Q: What surface does this nanobody cover on its target, a ferredoxin from an unclassified Bradyrhizobium?

The target sequence is MTKIIYVDPRNATQTVDLADGTSLMQGALASGVDGIVAECGGNAMCATCHVYIEPERMADLPLMSEEESALLEGVAASRKSNSRLSCQVKVHVGLEGMTIYVAPAQ

The starting nanobody is QVQLQESGGGLVQAGGSLRLSCVASGRSVSDLLMVWFRQAPGKERKFVAAIGDRGIDYAESVKGRFTISRDNAKNTVHLQMNSLKPEDTAVYYCHSVDYETLRSYWGKGTQVTVSS

Computed backbone of the complex, before any changes:
């Protein structure tokens, strides 16, 4: 189990224990974190699961695919260098205590 | 630029108590998500507790024994550790995440050793 810290757009925090291999989006939906829409139901890549990652921990994340990068151009909130689609980030022990900011618009 | 300084670690008997402090400079603690982590020898760093504007959370292993609190006047976050166990032995790190810039910062850590 790996602990993830979600911060919603109103700065409410919620910590969640996630099994390895669970996506950040799945964790947010299962725990009722505000602001993740996941219009595709959590099984397909879509632009409605946009989050920001601590910039200092971006190297801990799996490499972004060209498909994810293309979808990030269409997100409702500003794309930043620390943007990811939360459905594309699967949890492992290296992500312990990572703070995930839900983007202010989806 | 945020700087974090931990203090209050030491050697304590099982069942005892310690109070850790983390003093922040460069930003008000009210603008930061403040997090305590710990790392036991040979283990991965583990989440302990977090305090922010709209929430306090704990790792299950410390719930009911540890209390995180914030003193805005002193720009300090505390971790009150009660009913300490040998498995609480670790270096405890203060960590902050800035709500505005999304940048994060680490202290150098303070050692806690709980003897049986």
């Amino acid at each position: 189990m790996t602990k993830i810290i979600y911060v919603d757009p109103r700065n409410a925090t919620q910590t969640v224990d996630l099994a390895d291999g669970t996506s950040l989006m799945q964790g947010a939906l299962a725990s009722g974190v505000d602001g993740i829409v996941a219009e595709c139901g959590g099984n397909a890549m879509c632009a409605t699961c946009h989050v920001y990652i601590e910039p200092e921990r971006m190297a801990d994340l799996p490499l972004m695919s060209e498909e994810e990068s293309a979808l990030l151009e269409g997100v409702a909130a500003s794309r930043k260098s620390n943007s990811r689609l939360s459905c594309q980030v699967k949890v492992h022990v290296g992500l312990e205590g990572m703070t995930i900011y839900v983007a202010p618009a989806q | 630029q945020v700087q974090l300084q931990e203090s209050g670690g030491g050697l304590v008997q099982a069942g005892g108590s310690l109070r850790l402090s983390c003093v922040a400079s460069g930003r008000s603690v009210s603008d930061l998500l403040m997090v305590w982590f710990r790392q036991a020898p040979g283990k991965e760093r583990k989440f302990v507790a977090a305090i922010g504007d709209r929430g306090i959370d704990y790792a299950e292993s410390v719930k009911g024994r540890f209390t995180i609190s914030r003193d805005n006047a002193k720009n300090t976050v505390h971790l009150q550790m009660n009913s300490l166990k040998p498995e609480d032995t670790a270096v405890y790190y203060c960590h902050s995440v800035d709500y505005e810039t999304l940048r994060s910062y680490w202290g150098k850590g303070t050692q806690v050793t709980v003897s049986s």

A: It covers a face of strands and their neighbouring loops. On the target, Ile5, Val7 and Tyr101 offer nonpolar surface, Asn11, Thr13 and Thr15 form a polar edge, and Glu54, Glu56 and Glu96 add negative charge. Numbering is sequential along each chain, with no antibody scheme. All structures and outcomes here are computed rather than measured, and real binding may differ.

Q: Each round alters the binder, starting from the best design so far, the parent. Do Val35 to Trp and Ala59 to Thr improve complementarity?

A: No, predicted binding worsens greatly. Val35 rests against target Ile5, while Ala59 only grazes target Lys3. The variant has no reliable placement, so its contacts are unknown. Tryptophan may overfill the space beside Ile5, though the threonine could contribute.

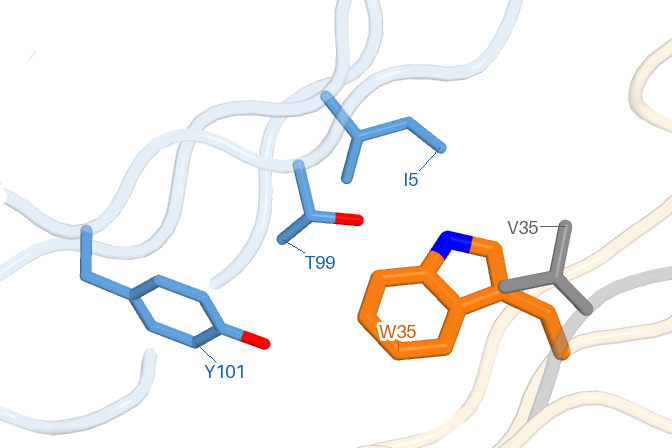
Val35 to Trp near Ile5, Thr99 and Tyr101, with the old side chain gray, the new one orange and target residues blue. Dashes in these pictures mark polar contacts in a single prediction; the text follows the consensus of the predictions, so the two can differ.

Q: Do Arg103 to Lys and Ser104 to Met improve binding, or are they a liability?

A: They are a large predicted liability, leaving the docking uncertain. In the parent, Arg103 forms a salt bridge with target Glu56, and Ser104 hydrogen bonds to target Glu54 and Glu56. Lysine keeps the charge, but methionine lacks the hydroxyl, which may be the costlier change.

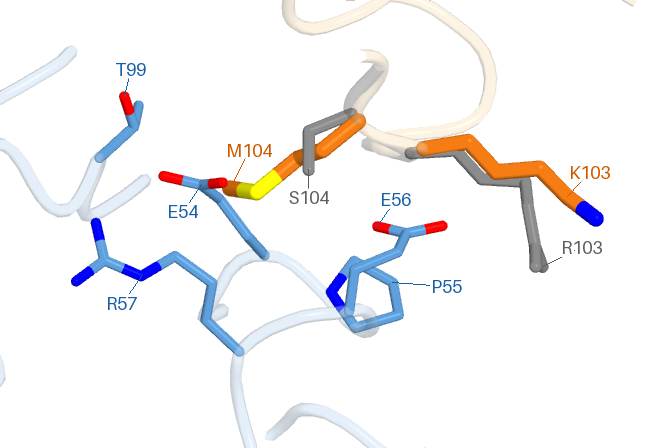
Arg103 to Lys and Ser104 to Met, overlaid on the parent's pose, near target Glu54 and Glu56.

Q: Should I prioritize Asp57 to Asn with Tyr99 to Phe?

A: No, deprioritize it; predicted binding falls steeply. Asp57 lies against target Thr15, and Tyr99 against target Val7 and Asn11. Removing a charge and a hydroxyl looks mild, yet no dependable complex emerges, and the old contacts don't explain why.

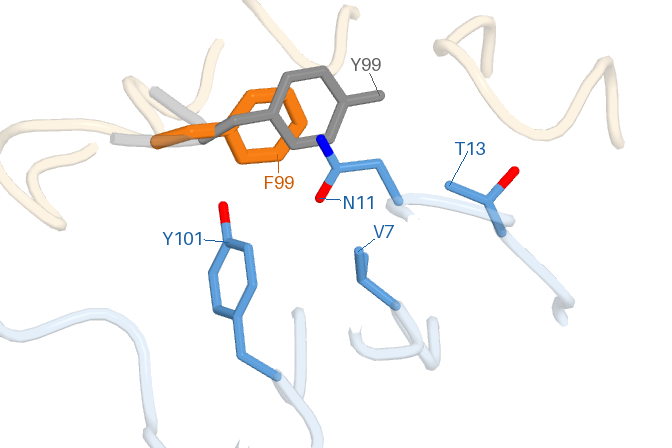
Tyr99 to Phe, overlaid on the parent's pose, near target Val7, Asn11 and Tyr101.

Q: Up, down or flat: binding after Arg54 to Phe and Val97 to Phe?

A: Far down in the prediction, with no settled placement. Arg54 touches target Arg10, Asn11 and Ala12, and replacing it removes a like-charge pairing. Val97, however, sits against target Glu54 and Tyr101, where a rigid ring may not fit.

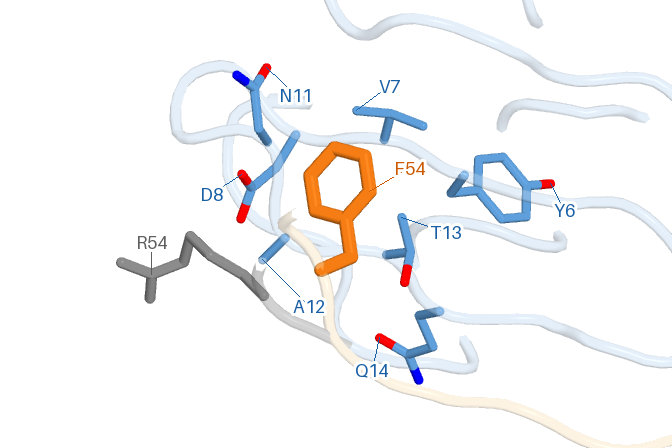
Arg54 to Phe, overlaid on the parent's pose, near target Asn11, Ala12 and Thr13.

Q: Are Arg54 to Tyr and Asp57 to Thr expected to increase affinity?

A: No; a large decrease is expected, and the binder's position becomes unclear. Removing the positive charge near target Arg10 is evidently not enough. A ring may suit that polar loop poorly, or threonine may disturb the contact with target Thr15.

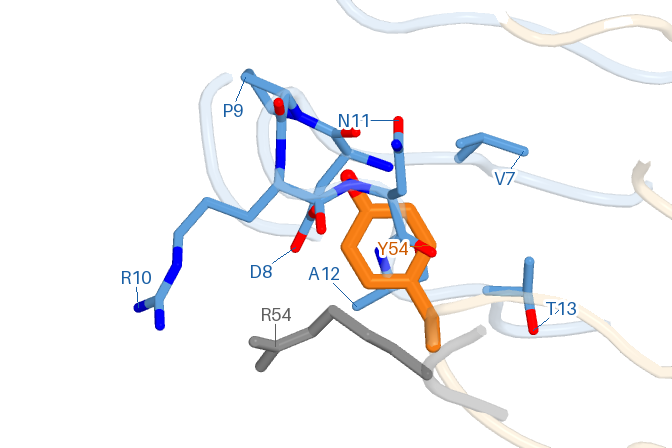
Arg54 to Tyr, overlaid on the parent's pose, near target Arg10, Asn11 and Ala12.

Q: Do Val97 to Trp and Ser104 to Arg make a better fit?

A: No, modelled binding is much worse, without a trustworthy arrangement. Arginine might seem suited to target Glu54 and Glu56, but it replaces a short serine already hydrogen bonded to them. Tryptophan adds bulk beside target Tyr101, so crowding at either position is plausible.

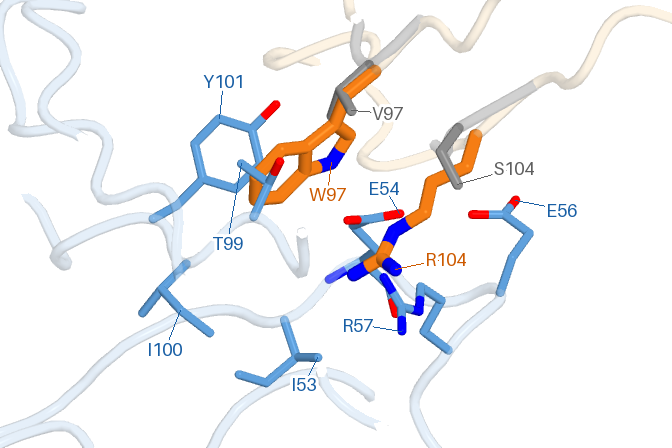
Val97 to Trp and Ser104 to Arg, overlaid on the parent's pose, near target Glu54, Glu56 and Tyr101.

Q: Is Arg54 to Tyr with Tyr99 to Phe a help or a liability?

A: A severe liability in the prediction, which again finds no secure docking. Both parent residues touch target Asn11, so the pair may unsettle that loop's contacts. Each substitution has now fared badly with different partners, but neither is isolated.

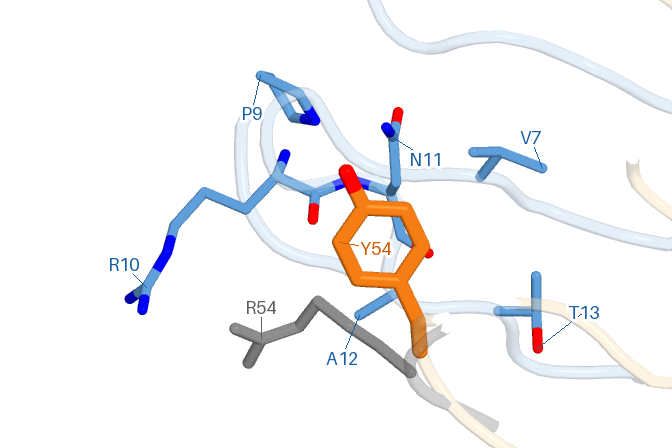
Arg54 to Tyr, overlaid on the parent's pose, near target Pro9, Arg10 and Asn11.

Q: Does Asp57 to Gly with Leu102 to Phe deserve priority?

A: No; predicted binding falls sharply and the placement is unresolved. Glycine removes the side chain that meets target Thr15 and can loosen CDR2. Leu102 nestles against target Tyr52 and Tyr101, where phenylalanine may be too broad.

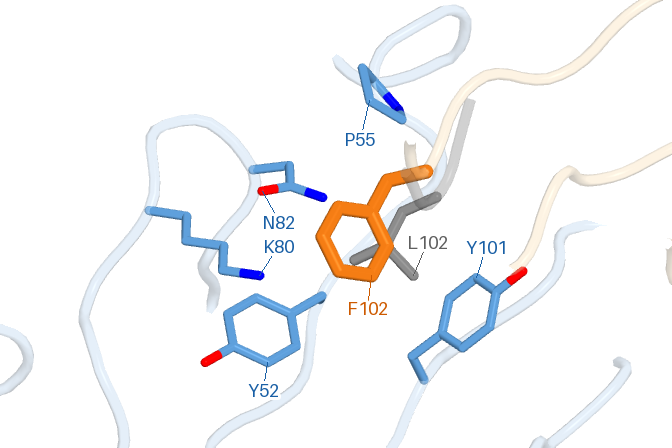
Leu102 to Phe, overlaid on the parent's pose, near target Tyr52, Asn82 and Tyr101.

Q: Up, down or flat after Arg54 to Gln and Asp98 to Val?

A: About flat, as predicted, so the parent stays. Gln54 keeps contact with target Ala12 but gives up Arg10 and Asn11. Asp98 only brushes target Tyr101, and Val98 has no consistent partner. Binder Leu33 also leaves target Thr13. Relief of charge repulsion may offset the lost contacts.

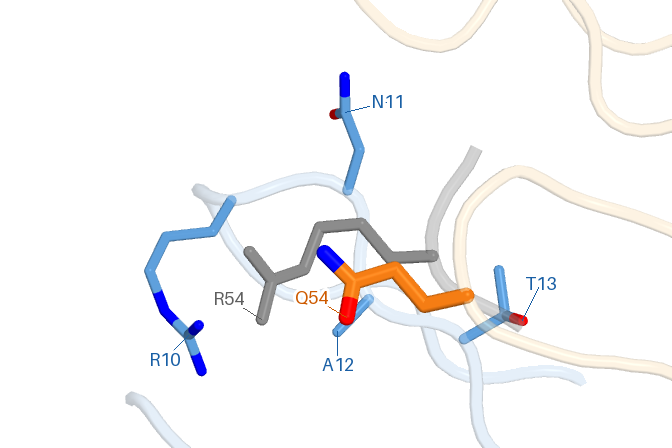
Arg54 to Gln near target Arg10, Asn11 and Ala12.

Q: Are Gly55 to Lys and Leu102 to Gln expected to raise affinity?

A: Yes, an increase is expected, and this becomes the parent. Gln102 keeps leucine's contacts with target Tyr52 and Tyr101, while its amide adds a hydrogen bond to target Asn82. Gly55 skims target Thr13, and Lys55 only skims Thr13 and Gln14. Glutamine is therefore the likelier contributor, though it isn't isolated. Binder Leu33 loses its contact with Thr13.

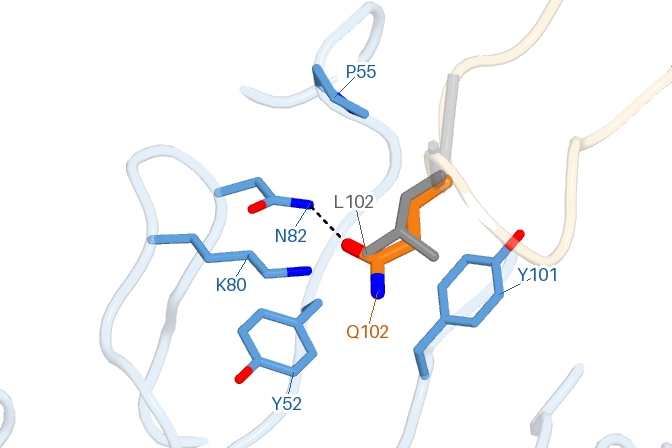
Leu102 to Gln near target Tyr52, Asn82 and Tyr101.

Q: Do Val97 to Leu and Gln102 to Trp improve complementarity?

A: No, predicted binding worsens greatly, with no credible complex. Val97 here touches target Glu54, Thr99 and Tyr101, and leucine may be too long for that space. Tryptophan replaces the amide that bonds to target Asn82 with a much larger group.

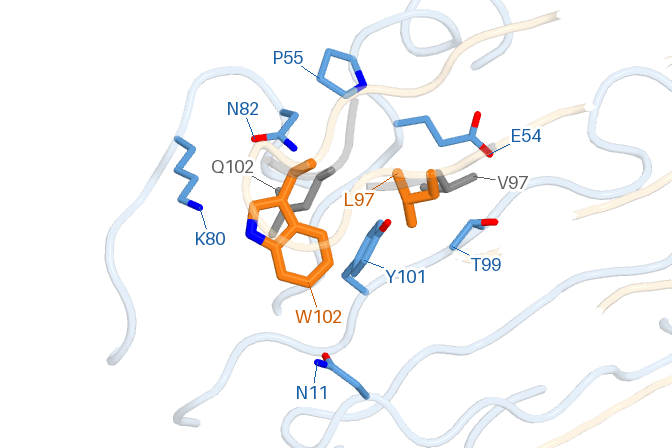
Val97 to Leu and Gln102 to Trp, overlaid on the parent's pose, near target Asn82, Thr99 and Tyr101.

Q: Are Leu33 to Val and Gln102 to Leu an improvement or a liability?

A: A major predicted liability, with the docking in doubt. Leu33 lies against target Ile5 and Thr99, and valine has less reach. Leucine at 102 cannot hydrogen bond to target Asn82. The starting design docks with Leu102, however, so that loss may not be the whole explanation.

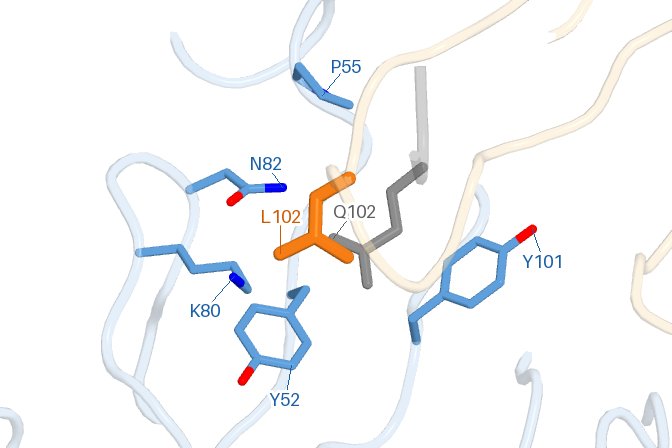
Gln102 to Leu near target Tyr52, Asn82 and Tyr101.

Q: Should I prioritize Leu33 to Val with Asp53 to Ile?

A: Yes; predicted binding rises, and this becomes the parent. Position 33 trades target Ile5 and Thr99 for Asn11 and Thr13. Ile53 rests against Asn11, which the aspartate hardly reaches. Binder Asp98 and the backbone of binder Asp31 gain hydrogen bonds to Asn11, and binder Tyr99 meets target Asp8.

In exchange, binder His95 and Val97 let go of target Glu54, and Asp98 loses a backbone hydrogen bond with target Tyr101. The two branched side chains seem to let the binder settle toward the Asn11 loop. Val33 is thus acceptable in this setting, which points suspicion at Leu102 in the previous round.

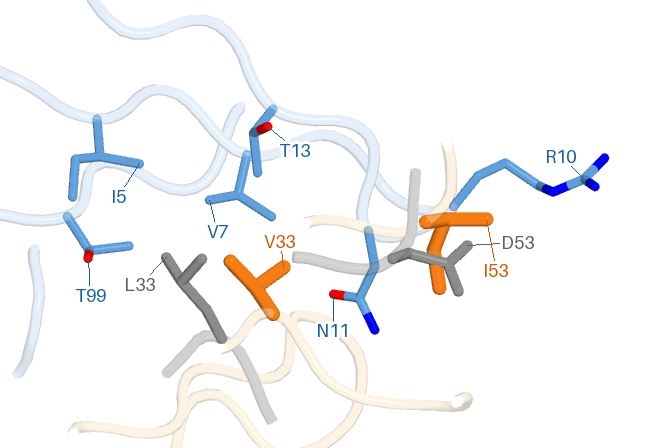
Leu33 to Val and Asp53 to Ile near target Ile5, Asn11 and Thr13.

Q: Up, down or flat after Tyr58 to Arg and Asp98 to Gly?

A: Far down, by prediction. Tyr58 only grazes target Lys3, and Arg58 finds no lasting contact. Gly98 loses the hydrogen bond to target Asn11, merely brushing it and Tyr101, and binder Val33 slips off Asn11 too. Replacing Asp98 is tolerated in the earlier parent, which lacks this bond, so its value may depend on the new arrangement. Arg58 could share the blame.

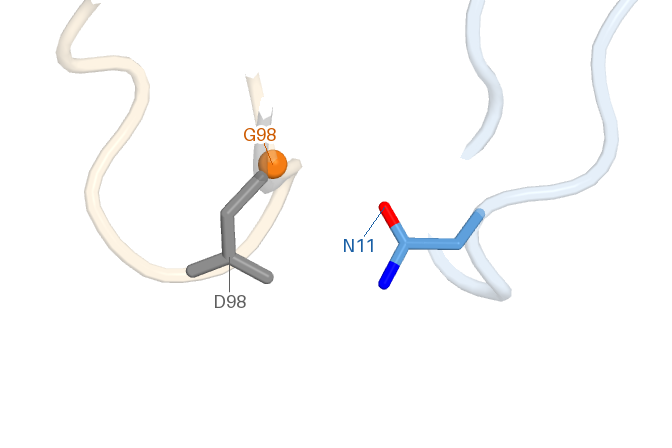
Asp98 to Gly beside target Asn11.

Q: Are Ile53 to His and Arg54 to Glu expected to increase affinity?

A: No; little change is expected, and the parent stays. His53 extends contact from target Asn11 to Arg10 and Ala12, with a hydrogen bond between its backbone and that of Asn11. Binder Asp57 gains one to target Thr13. Neither arginine nor glutamate at 54 engages the target steadily, so the charge reversal yields no salt bridge. The contacts don't explain why the additions bring no gain.

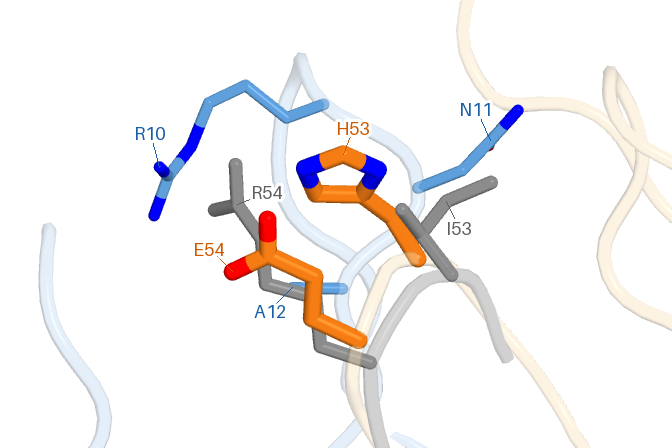
Ile53 to His and Arg54 to Glu near target Arg10, Asn11 and Ala12.

Q: Do Tyr58 to Arg and Tyr99 to Phe improve the fit?

A: No, modelled binding is far worse. Position 58 stays at the fringe of target Lys3. Tyr99 in this parent spans target Val7, Asp8, Pro9, Tyr101 and Val102, with hydrogen bonds to Asn11 and the Val102 backbone. Phe99 touches only Val7, Asn11 and Tyr101, without those bonds.

Binder Asp31 and Val33 also leave Asn11, and binder Lys46 leaves target Glu96. Renewed contacts with target Glu54 and Glu56 don't compensate. The hydroxyl plausibly anchors the ring, although Arg58 again clouds the comparison.

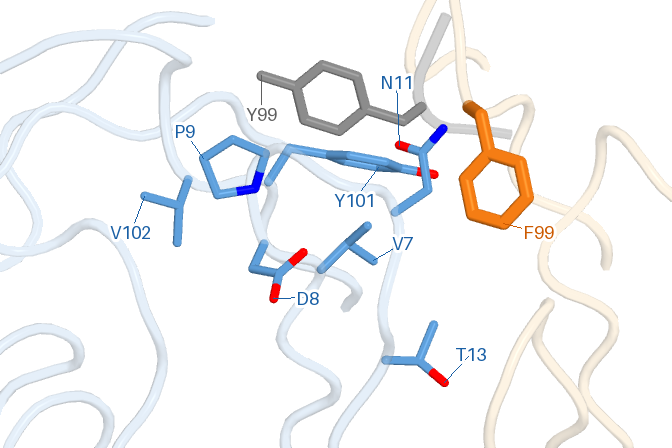
Tyr99 to Phe near target Val7, Asn11 and Val102.

Q: Do Val97 to Ile and Gln102 to Leu help, or are they a liability?

A: They are a large predicted liability, with no firm placement. Val97 fits against target Thr99 and Tyr101, where even an extra carbon may be unwelcome. Leu102 again forfeits the amide that bonds to target Asn82.

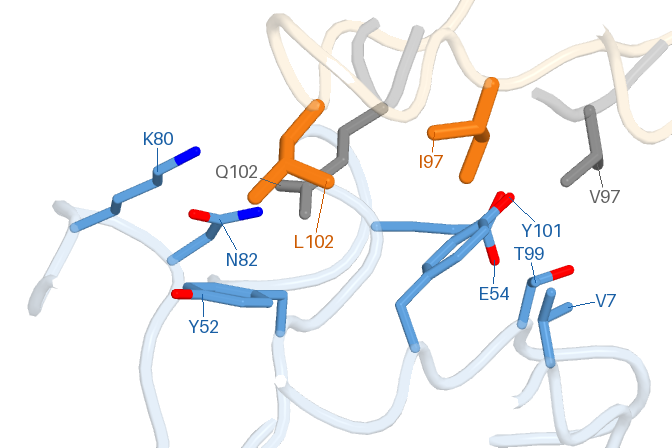
Val97 to Ile and Gln102 to Leu near target Asn82, Thr99 and Tyr101.

Q: Should I prioritize Val97 to Lys with Arg103 to Leu?

A: No; predicted binding drops heavily, and the complex is poorly defined. Arg103 has only a glancing contact with target Tyr101 here. The likelier trouble is a long, charged lysine in valine's place against target Thr99 and Tyr101.

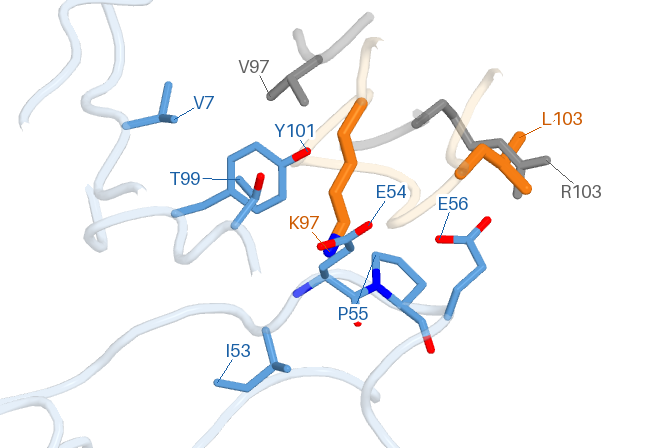
Val97 to Lys and Arg103 to Leu, overlaid on the parent's pose, near target Glu56, Thr99 and Tyr101.

Q: Which design comes out best overall?

A: The one carrying Leu33 to Val, Asp53 to Ile, Gly55 to Lys and Leu102 to Gln. Its predicted binding is far better than the start's, with moderate confidence in the interface.

Its sequence is QVQLQESGGGLVQAGGSLRLSCVASGRSVSDLVMVWFRQAPGKERKFVAAIGIRKIDYAESVKGRFTISRDNAKNTVHLQMNSLKPEDTAVYYCHSVDYETQRSYWGKGTQVTVSS

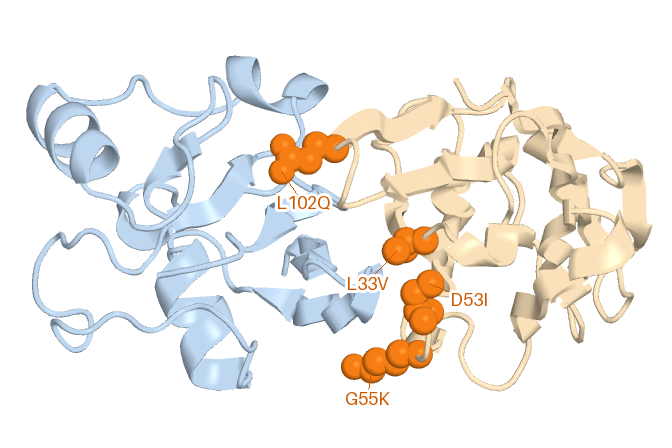
The final complex, with the target pale blue, the binder pale orange and side chains that differ from the start as orange spheres.

Q: What does this target want from a binder?

A: The predictions favor surrounding target Asn11 with compact Val33, Ile or His at 53, and hydrogen bonds from Asp98 and the Asp31 backbone. They favor Tyr99, whose ring and hydroxyl suit the surface around target Val7 and Val102, and Gln102, which lies against target Tyr52 and Tyr101 while bonding to Asn82.

Small valines at binder positions 35 and 97 suit target Ile5 and Tyr101 respectively. Binder Asp57 and Ser104 supply short polar groups for target Thr15 and Glu56, while framework Phe37, Lys46 and Phe47 cover the patch around target Lys3, Glu96 and Gly97.

The predictions disfavor enlarging binder positions 35, 97 or 104, rings at 54 or 102, arginine at 58, and removing the polar groups at 57, 98, 99 or 102 from this design. Every substitution comes paired with another, so these preferences remain inferences.